The target was restriction endonuclease subunit S from Staphylococcus.

Target sequence: MTEQINTSELRFPEFSYVWKSTLLGDVSYITKLAGFDMQKVFSQELRFKDENGNDYPDWKLKKLSNIADIVGGGIPSTKKSEYWDDDINWFSPVEIGDKEFVSTSQRKITEKGLEKSSTKMLPIGTVLFTSRAGIGKTAILSKEATTNQGFQSIMPKENDLDSYFLYSMTSILKRNAEKVGAGSTFSEVSRKQMEQIKLLIPILKEQKQIGRLFQIINRKINKQIHKIELLKQRKKGLLQKMFM

Starting minibinder sequence: DSDEVIEEFKRLAAELDTSDDGEDILFQLLQIAIEEVIRGGSEELFDLLEEFLDSDDDEAFRKKFAELVEFLSR

All structures and effects on binding were computed, not measured, and reflect how a predictive model judged the interface.

I38H+F46E+D56W was predicted to weaken binding greatly relative to the starting design. Binder I38 had rested against target L46, R47, F48 and L213, binder F46 against target F48, R212, L213 and I216, and binder D56 had formed a salt bridge with target K223. The variant could not be placed reliably on the target. Polar side chains probably suited this largely hydrophobic patch poorly, although no single change could be blamed.

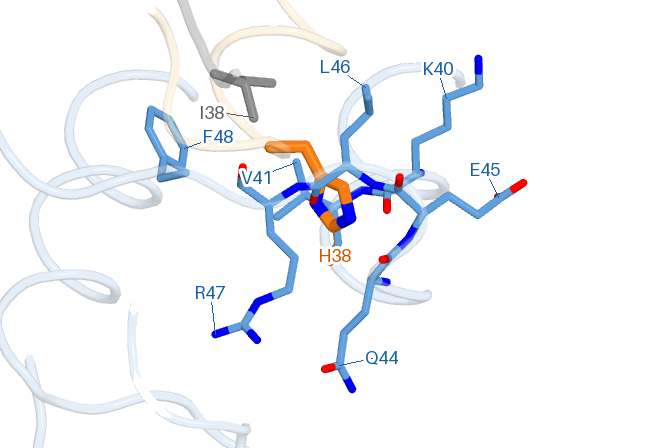
I38H laid onto the earlier pose, with the old side chain in gray, the new one in orange and target residues, including L46, R47 and F48, in blue. Here and below, any dashes link polar atoms that lie close in one sampled model; the description keeps to bonds found in a majority of the models.

The expected effect of R39D+E50S+D58F on affinity was strongly detrimental. Binder E50 had paired with target R212 and R219 and leaned on I216, whereas binder R39 only grazed the target and D58 had no lasting contact. No dependable pose emerged, so the loss could not be apportioned among the changes.

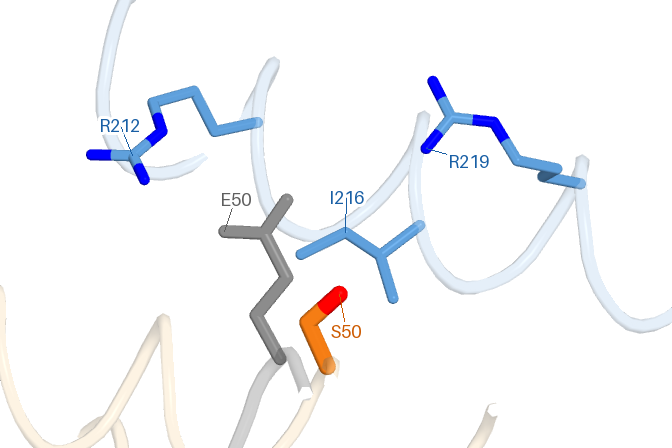
E50S with target R212, I216 and R219.

Computed against the starting design, still the current lead, E50K was about flat for binding. The lysine kept the contact with target I216 but gave up the salt bridges and put a positive charge near target R219. The pose shifted: binder L49 reached target I216, while binder D47 parted from target R212. The charge at binder position 50 thus appeared dispensable, perhaps because new packing compensated. The change was not kept.

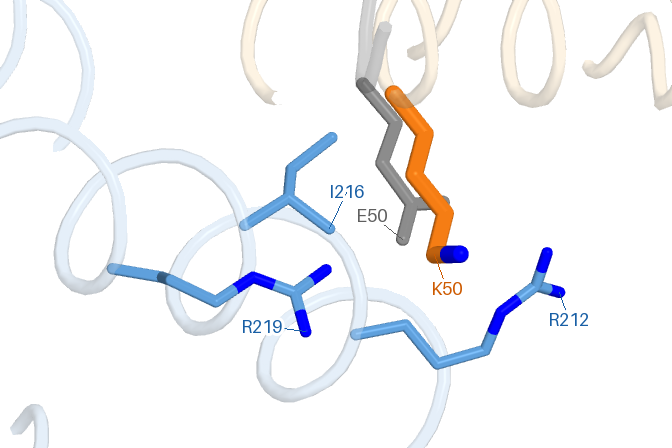
E50K with target R212, I216 and R219.

Q31L had essentially no effect on predicted binding. The glutamine, in the binder's second helix, had lain against target F36, and leucine touched both F36 and L33. Elsewhere, the backbone hydrogen bond between binder I38 and target K49 disappeared, possibly offsetting the added hydrophobic contact. The starting design remained the current lead.

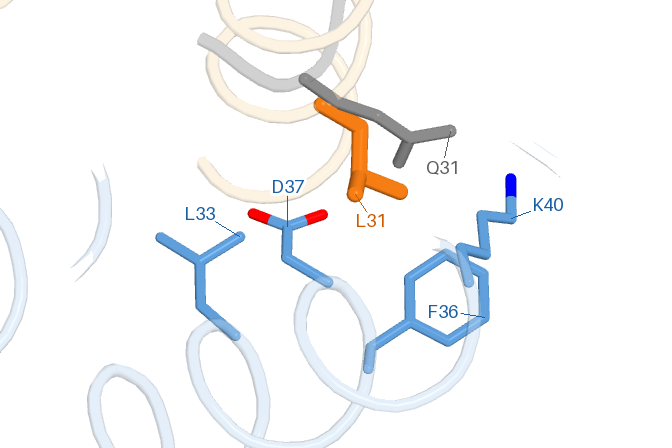
Q31L with target L33, F36, D37 and K40.

The modelled effect of F46M+L53I+D58P on affinity was beneficial. In the binder's third helix, M46 met the same target residues as phenylalanine had: F48, R212, L213 and I216. Binder I53 retained target I216 and K220 and added a backbone hydrogen bond to K220, while binder P58 made no stable contact. The reshaped hydrophobic side chains may have seated the helix better in the shifted pose, but none of the changes was isolated. This variant became the current lead.

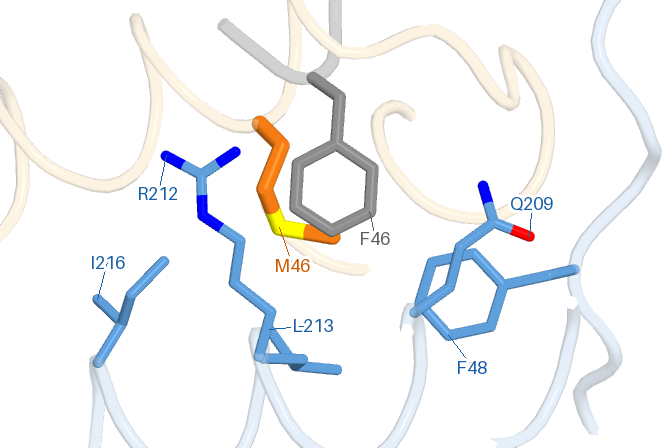
F46M with target F48, Q209, R212, L213 and I216.

Against the new lead, S19A was computed to be roughly neutral for binding. Neither serine nor alanine at this binder loop position held a steady contact with the target, which may explain why removing the hydroxyl mattered little despite a shift in pose. Serine was retained.

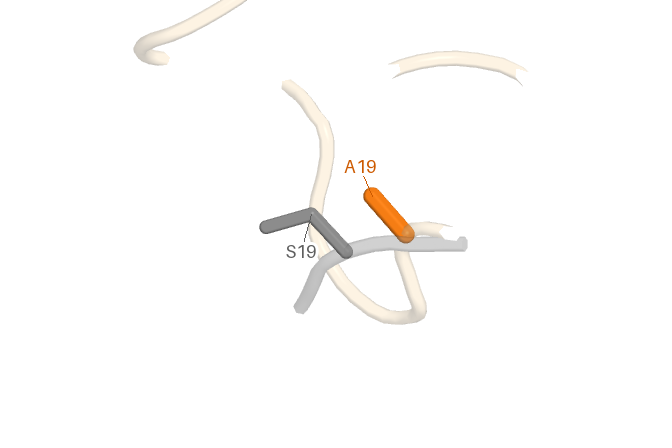
S19A, with no target residue near enough to be drawn.

D54W+D56A+F61W sharply weakened predicted binding. Binder D54 had formed salt bridges with target R219 and K223, and binder D56 with target K220, while binder F61 had no regular partner on the target. The model found no convincing placement for the variant. A bulky ring may have fitted poorly beside this basic stretch of target helix, though the other changes could also have contributed.

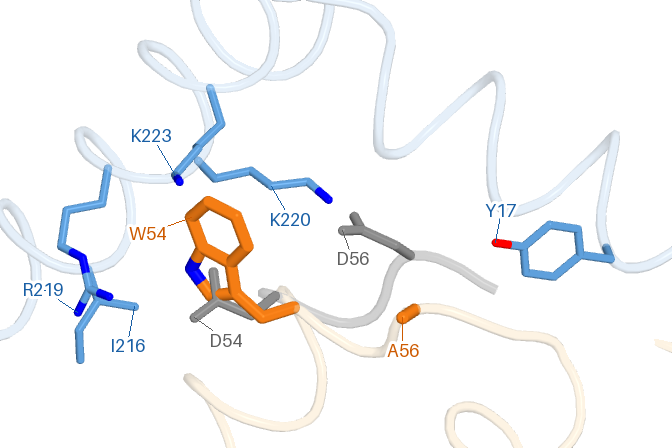
D54W+D56A with target Y17, I216, R219, K220 and K223.

For F27I+E50I+D56E, the expected effect on affinity was severely detrimental. Binder F27 had covered target K32 and L33, binder E50 had engaged target R212, I216 and R219, and binder D56 had paired with target K220. The variant's pose was too uncertain to interpret. Isoleucine branches close to the backbone and may have failed to reproduce the earlier packing, but the changes could not be separated.

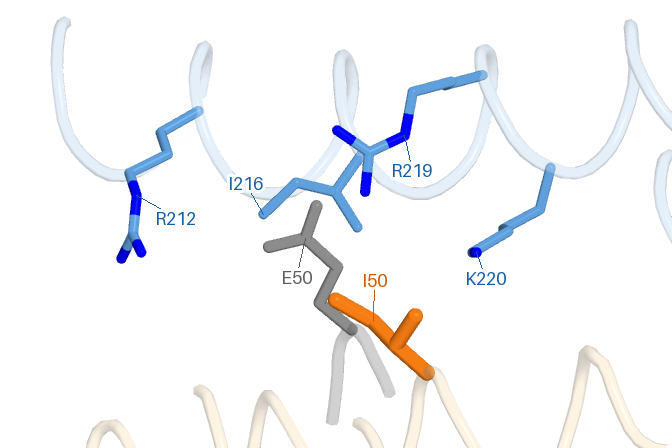
E50I with target R212, I216, R219 and K220.

Compared with the current lead, L16I+I53A came out negative for computed binding. Alanine at binder position 53 still touched target K220 but lost the hydrogen bond to it and the packing against target I16's counterpart-free hydrophobic neighbour on that helix, I216. Binder L16 had only brushed target K20, and its replacement made no steady contact. The pose moved as well. The shortened side chain at position 53 seemed the likelier cause, though it was not tested alone.

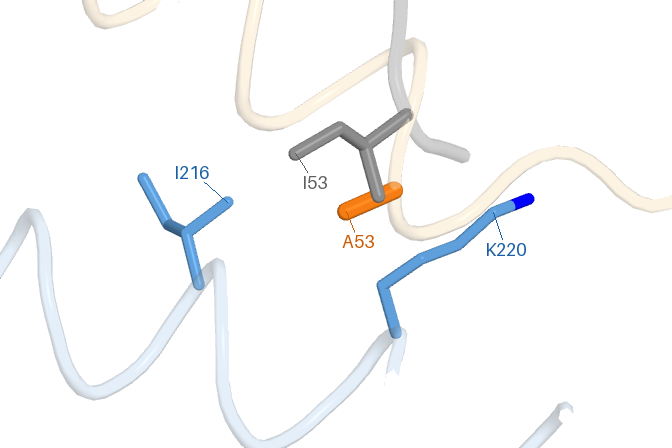
I53A with target I216 and K220, the old binder laid onto the new pose.

E23R was predicted to improve binding greatly. The glutamate, in the binder's second helix, had hydrogen-bonded to target S28 and rested on Y29, but it also sat close to the like charge of target D26. Arginine touched D26 and Y29 only lightly, so relief of repulsion was a plausible source of the gain. Binder Q31 also acquired a hydrogen bond to target D37, and binder I38 regained its backbone bond to target K49. The change was carried into the current lead.

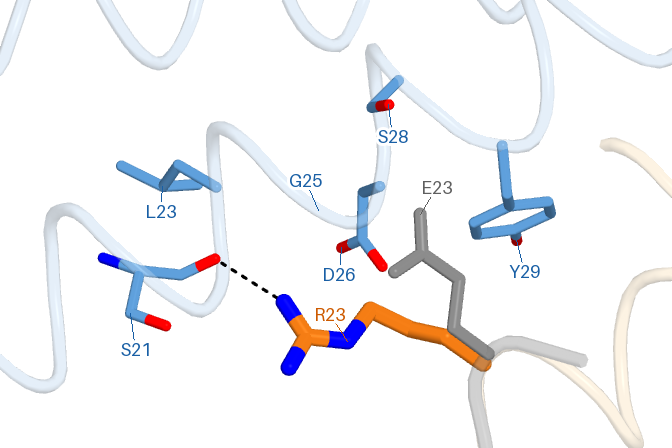
E23R with nearby target residues, including L23, D26, S28 and Y29.

The computed effect of D17K on affinity was strongly detrimental. The aspartate, in the binder's first helix, had no settled contact, and lysine only just reached target E14. The pose shifted, however: binder L26 and L30 left target Y29 for V18 and L23 respectively, and binder Q31 lost target F36. The damage probably came from this displacement of the second helix.

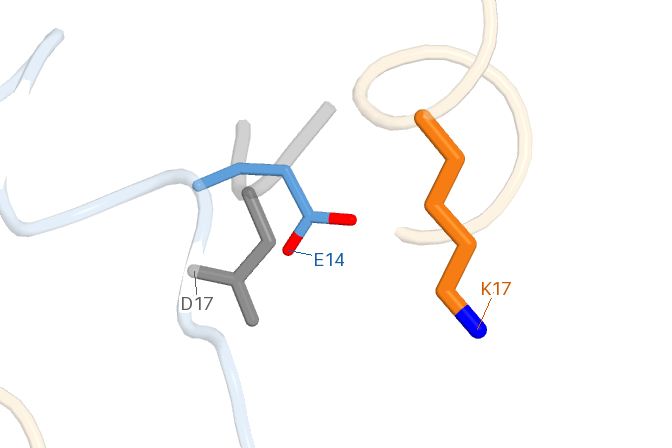
D17K with target E14, the old binder laid onto the new pose.

Modelled against the current lead, D54W+D56Q was markedly negative for binding. In that lead, binder D54 only skimmed target R219, K220 and K223, and binder D56 only skimmed K220. The variant had no trustworthy pose. Losing such faint contacts hardly explained the result, although the bulk of tryptophan was again a possible cause.

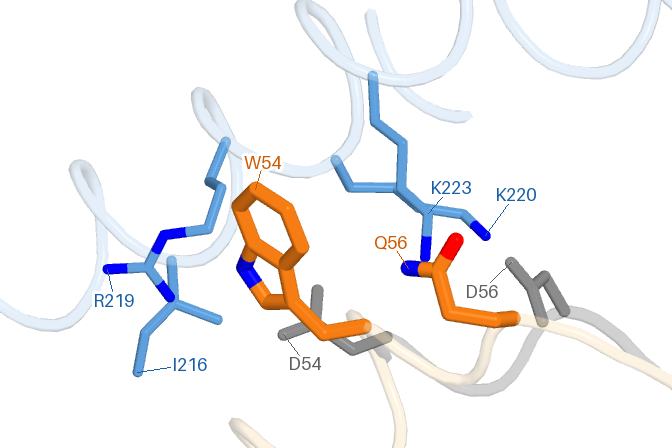
D54W+D56Q laid onto the earlier pose, with target I216, R219, K220 and K223.

F27M+L49Y was expected to weaken binding substantially. Methionine at binder position 27 lay against target Y29 instead of K32 and L33, and tyrosine at position 49 pressed on target L213 and I216, where leucine had scarcely reached L213. In the altered pose, binder L26 and L30 lost target Y29, and binder I38 lost its backbone bond. The new contacts apparently came at the expense of more useful ones.

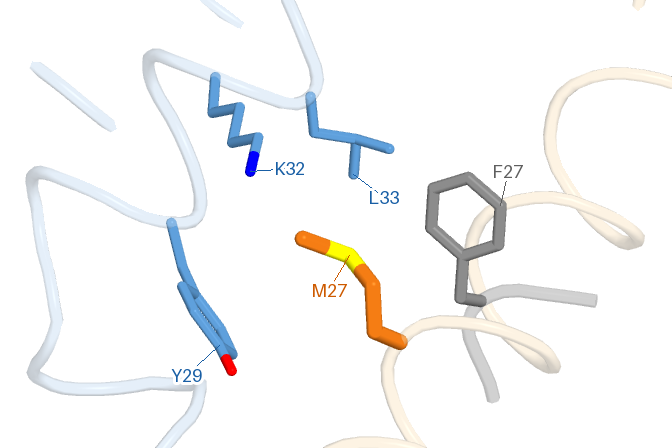
F27M with target Y29, K32 and L33.

The predicted effect of I38W+M46V on affinity was highly detrimental. Binder I38 and M46 had both packed against target F48 and L213, with I38 also bonded to the backbone of target K49. No reliable arrangement was found for the variant. Enlarging one side chain while shortening the other probably spoiled the fit, even though both remained hydrophobic.

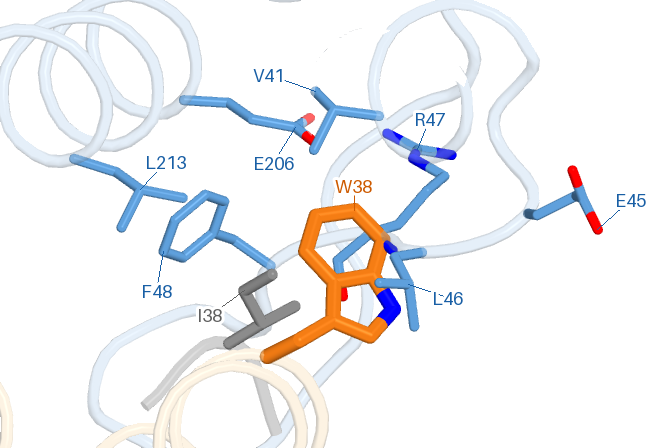
I38W with surrounding target residues, including L46, R47, F48 and L213.

Set against the current lead, D54E was computed to be strongly negative for binding. The longer acid formed a salt bridge with target R219, which aspartate had only grazed. Binder G41 also gained a backbone hydrogen bond to target Q209, and binder V69 met target I5. These added contacts did not explain the loss, and the change was dropped.

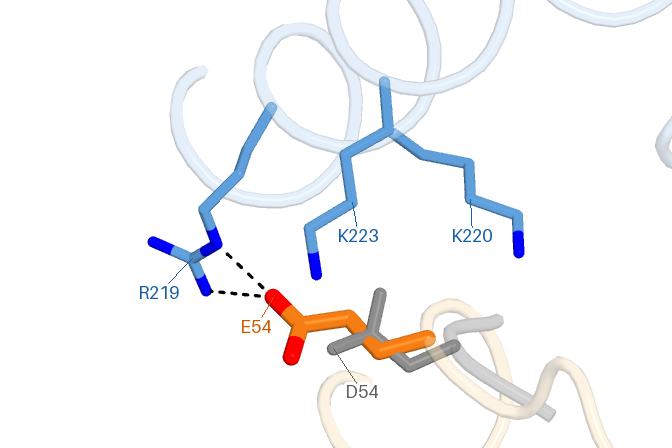
D54E with target R219, K220 and K223, the old binder laid onto the new pose.

I38Y greatly weakened modelled binding. Isoleucine had nestled against target L46, R47, F48 and L213, whereas the tyrosine variant could not be positioned with confidence. This change isolated binder position 38 and, in line with the histidine and tryptophan variants, suggested that the site favored a compact aliphatic side chain over a ring.

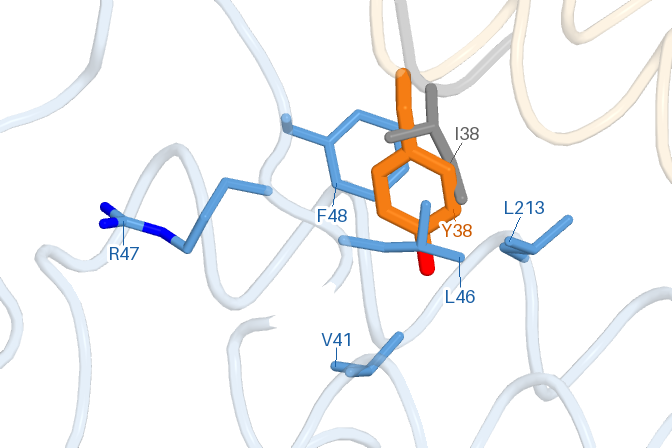
I38Y with target V41, L46, R47, F48 and L213.

The expected effect of R39K+D54S on affinity was beneficial. Lysine at binder position 39 brushed target K49 just as arginine had, and serine at position 54 stayed in light contact with target K220 and K223 but no longer R219. The contacts offered no clear reason for the gain. A preference for a small residue at position 54 would fit the glutamate and tryptophan results, but serine was not tested alone. Both changes entered the current lead.

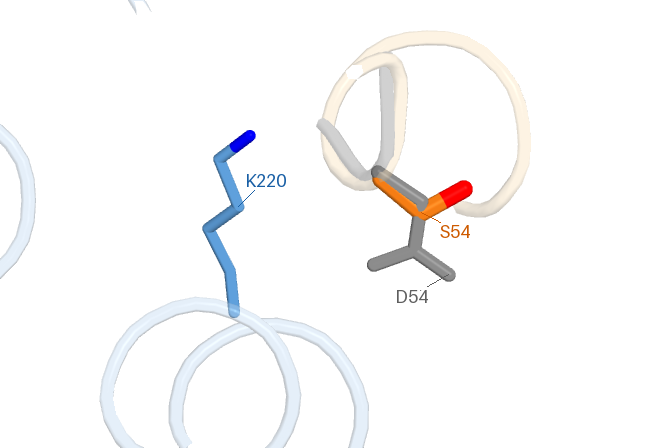
D54S with target K220, the old binder laid onto the new pose.

Relative to that lead, D20E was sharply negative for predicted binding. Binder D20, in a loop, had made a backbone hydrogen bond to target W19, which glutamate merely grazed. Salt bridges appeared between binder E35 and target K40 and between binder D56 and target K220, but they apparently did not make up for the disturbed loop contact. The change was not kept.

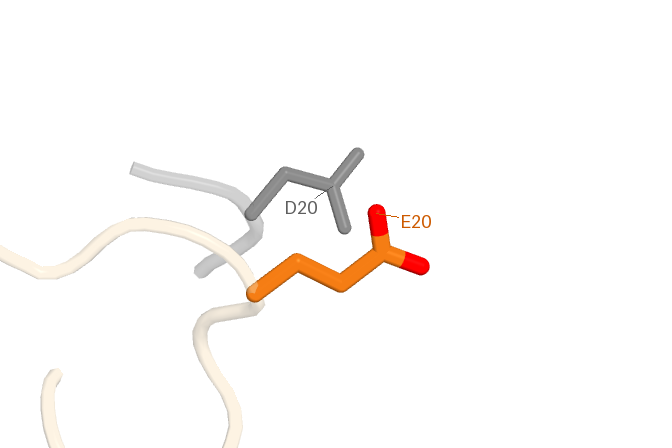
D20E, the old binder laid onto the new pose, with no target residue near enough to be drawn.

The best design overall carried E23R+R39K+F46M+L53I+D54S+D58P. It was predicted to bind far better than the starting design, and its interface was modelled with confidence.

Final sequence: DSDEVIEEFKRLAAELDTSDDGRDILFQLLQIAIEEVIKGGSEELMDLLEEFISSDDPEAFRKKFAELVEFLSR

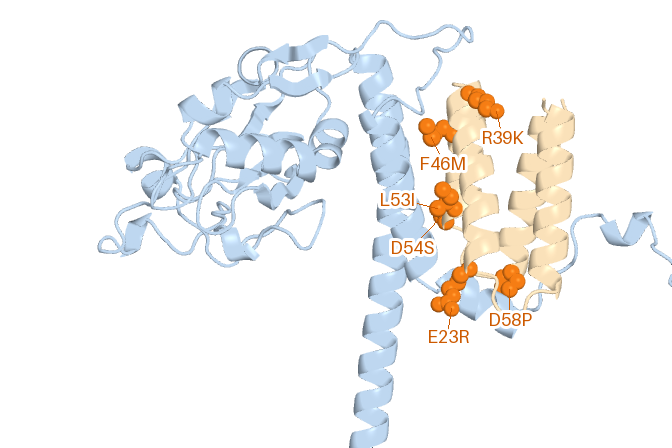
The final complex, with the target in pale blue, the binder in pale orange and the side chains that differ from the start as orange spheres.

The predictions favored a binder that presented closely fitted hydrophobic faces on its second and third helices. On the second, binder L26, F27, L30 and I34 covered the target surface around Y29, L33 and F36, while binder I38 lay against the target loop at L46, R47 and F48 and bonded to the backbone of K49. On the third, binder M46 met target F48, L213 and I216, and binder I53 met target I216 and K220. Isoleucine was preferred at position 38, and substantial nonpolar side chains appeared to suit positions 46 and 53.

Around this core, the predictions favored arginine over glutamate at binder position 23, where it paired with target D26 in the final model, and aspartate at positions 17 and 20. Binder E43, D47, E50 and D56 faced the basic target residues R212, R219, K223 and K227, although the charge at position 50 could be reversed at little predicted cost. The features to avoid on the binder were rings at position 38, anything larger than aspartate at position 54, an acid beside target D26 and changes that drew the second helix off target Y29, even when they added contacts elsewhere.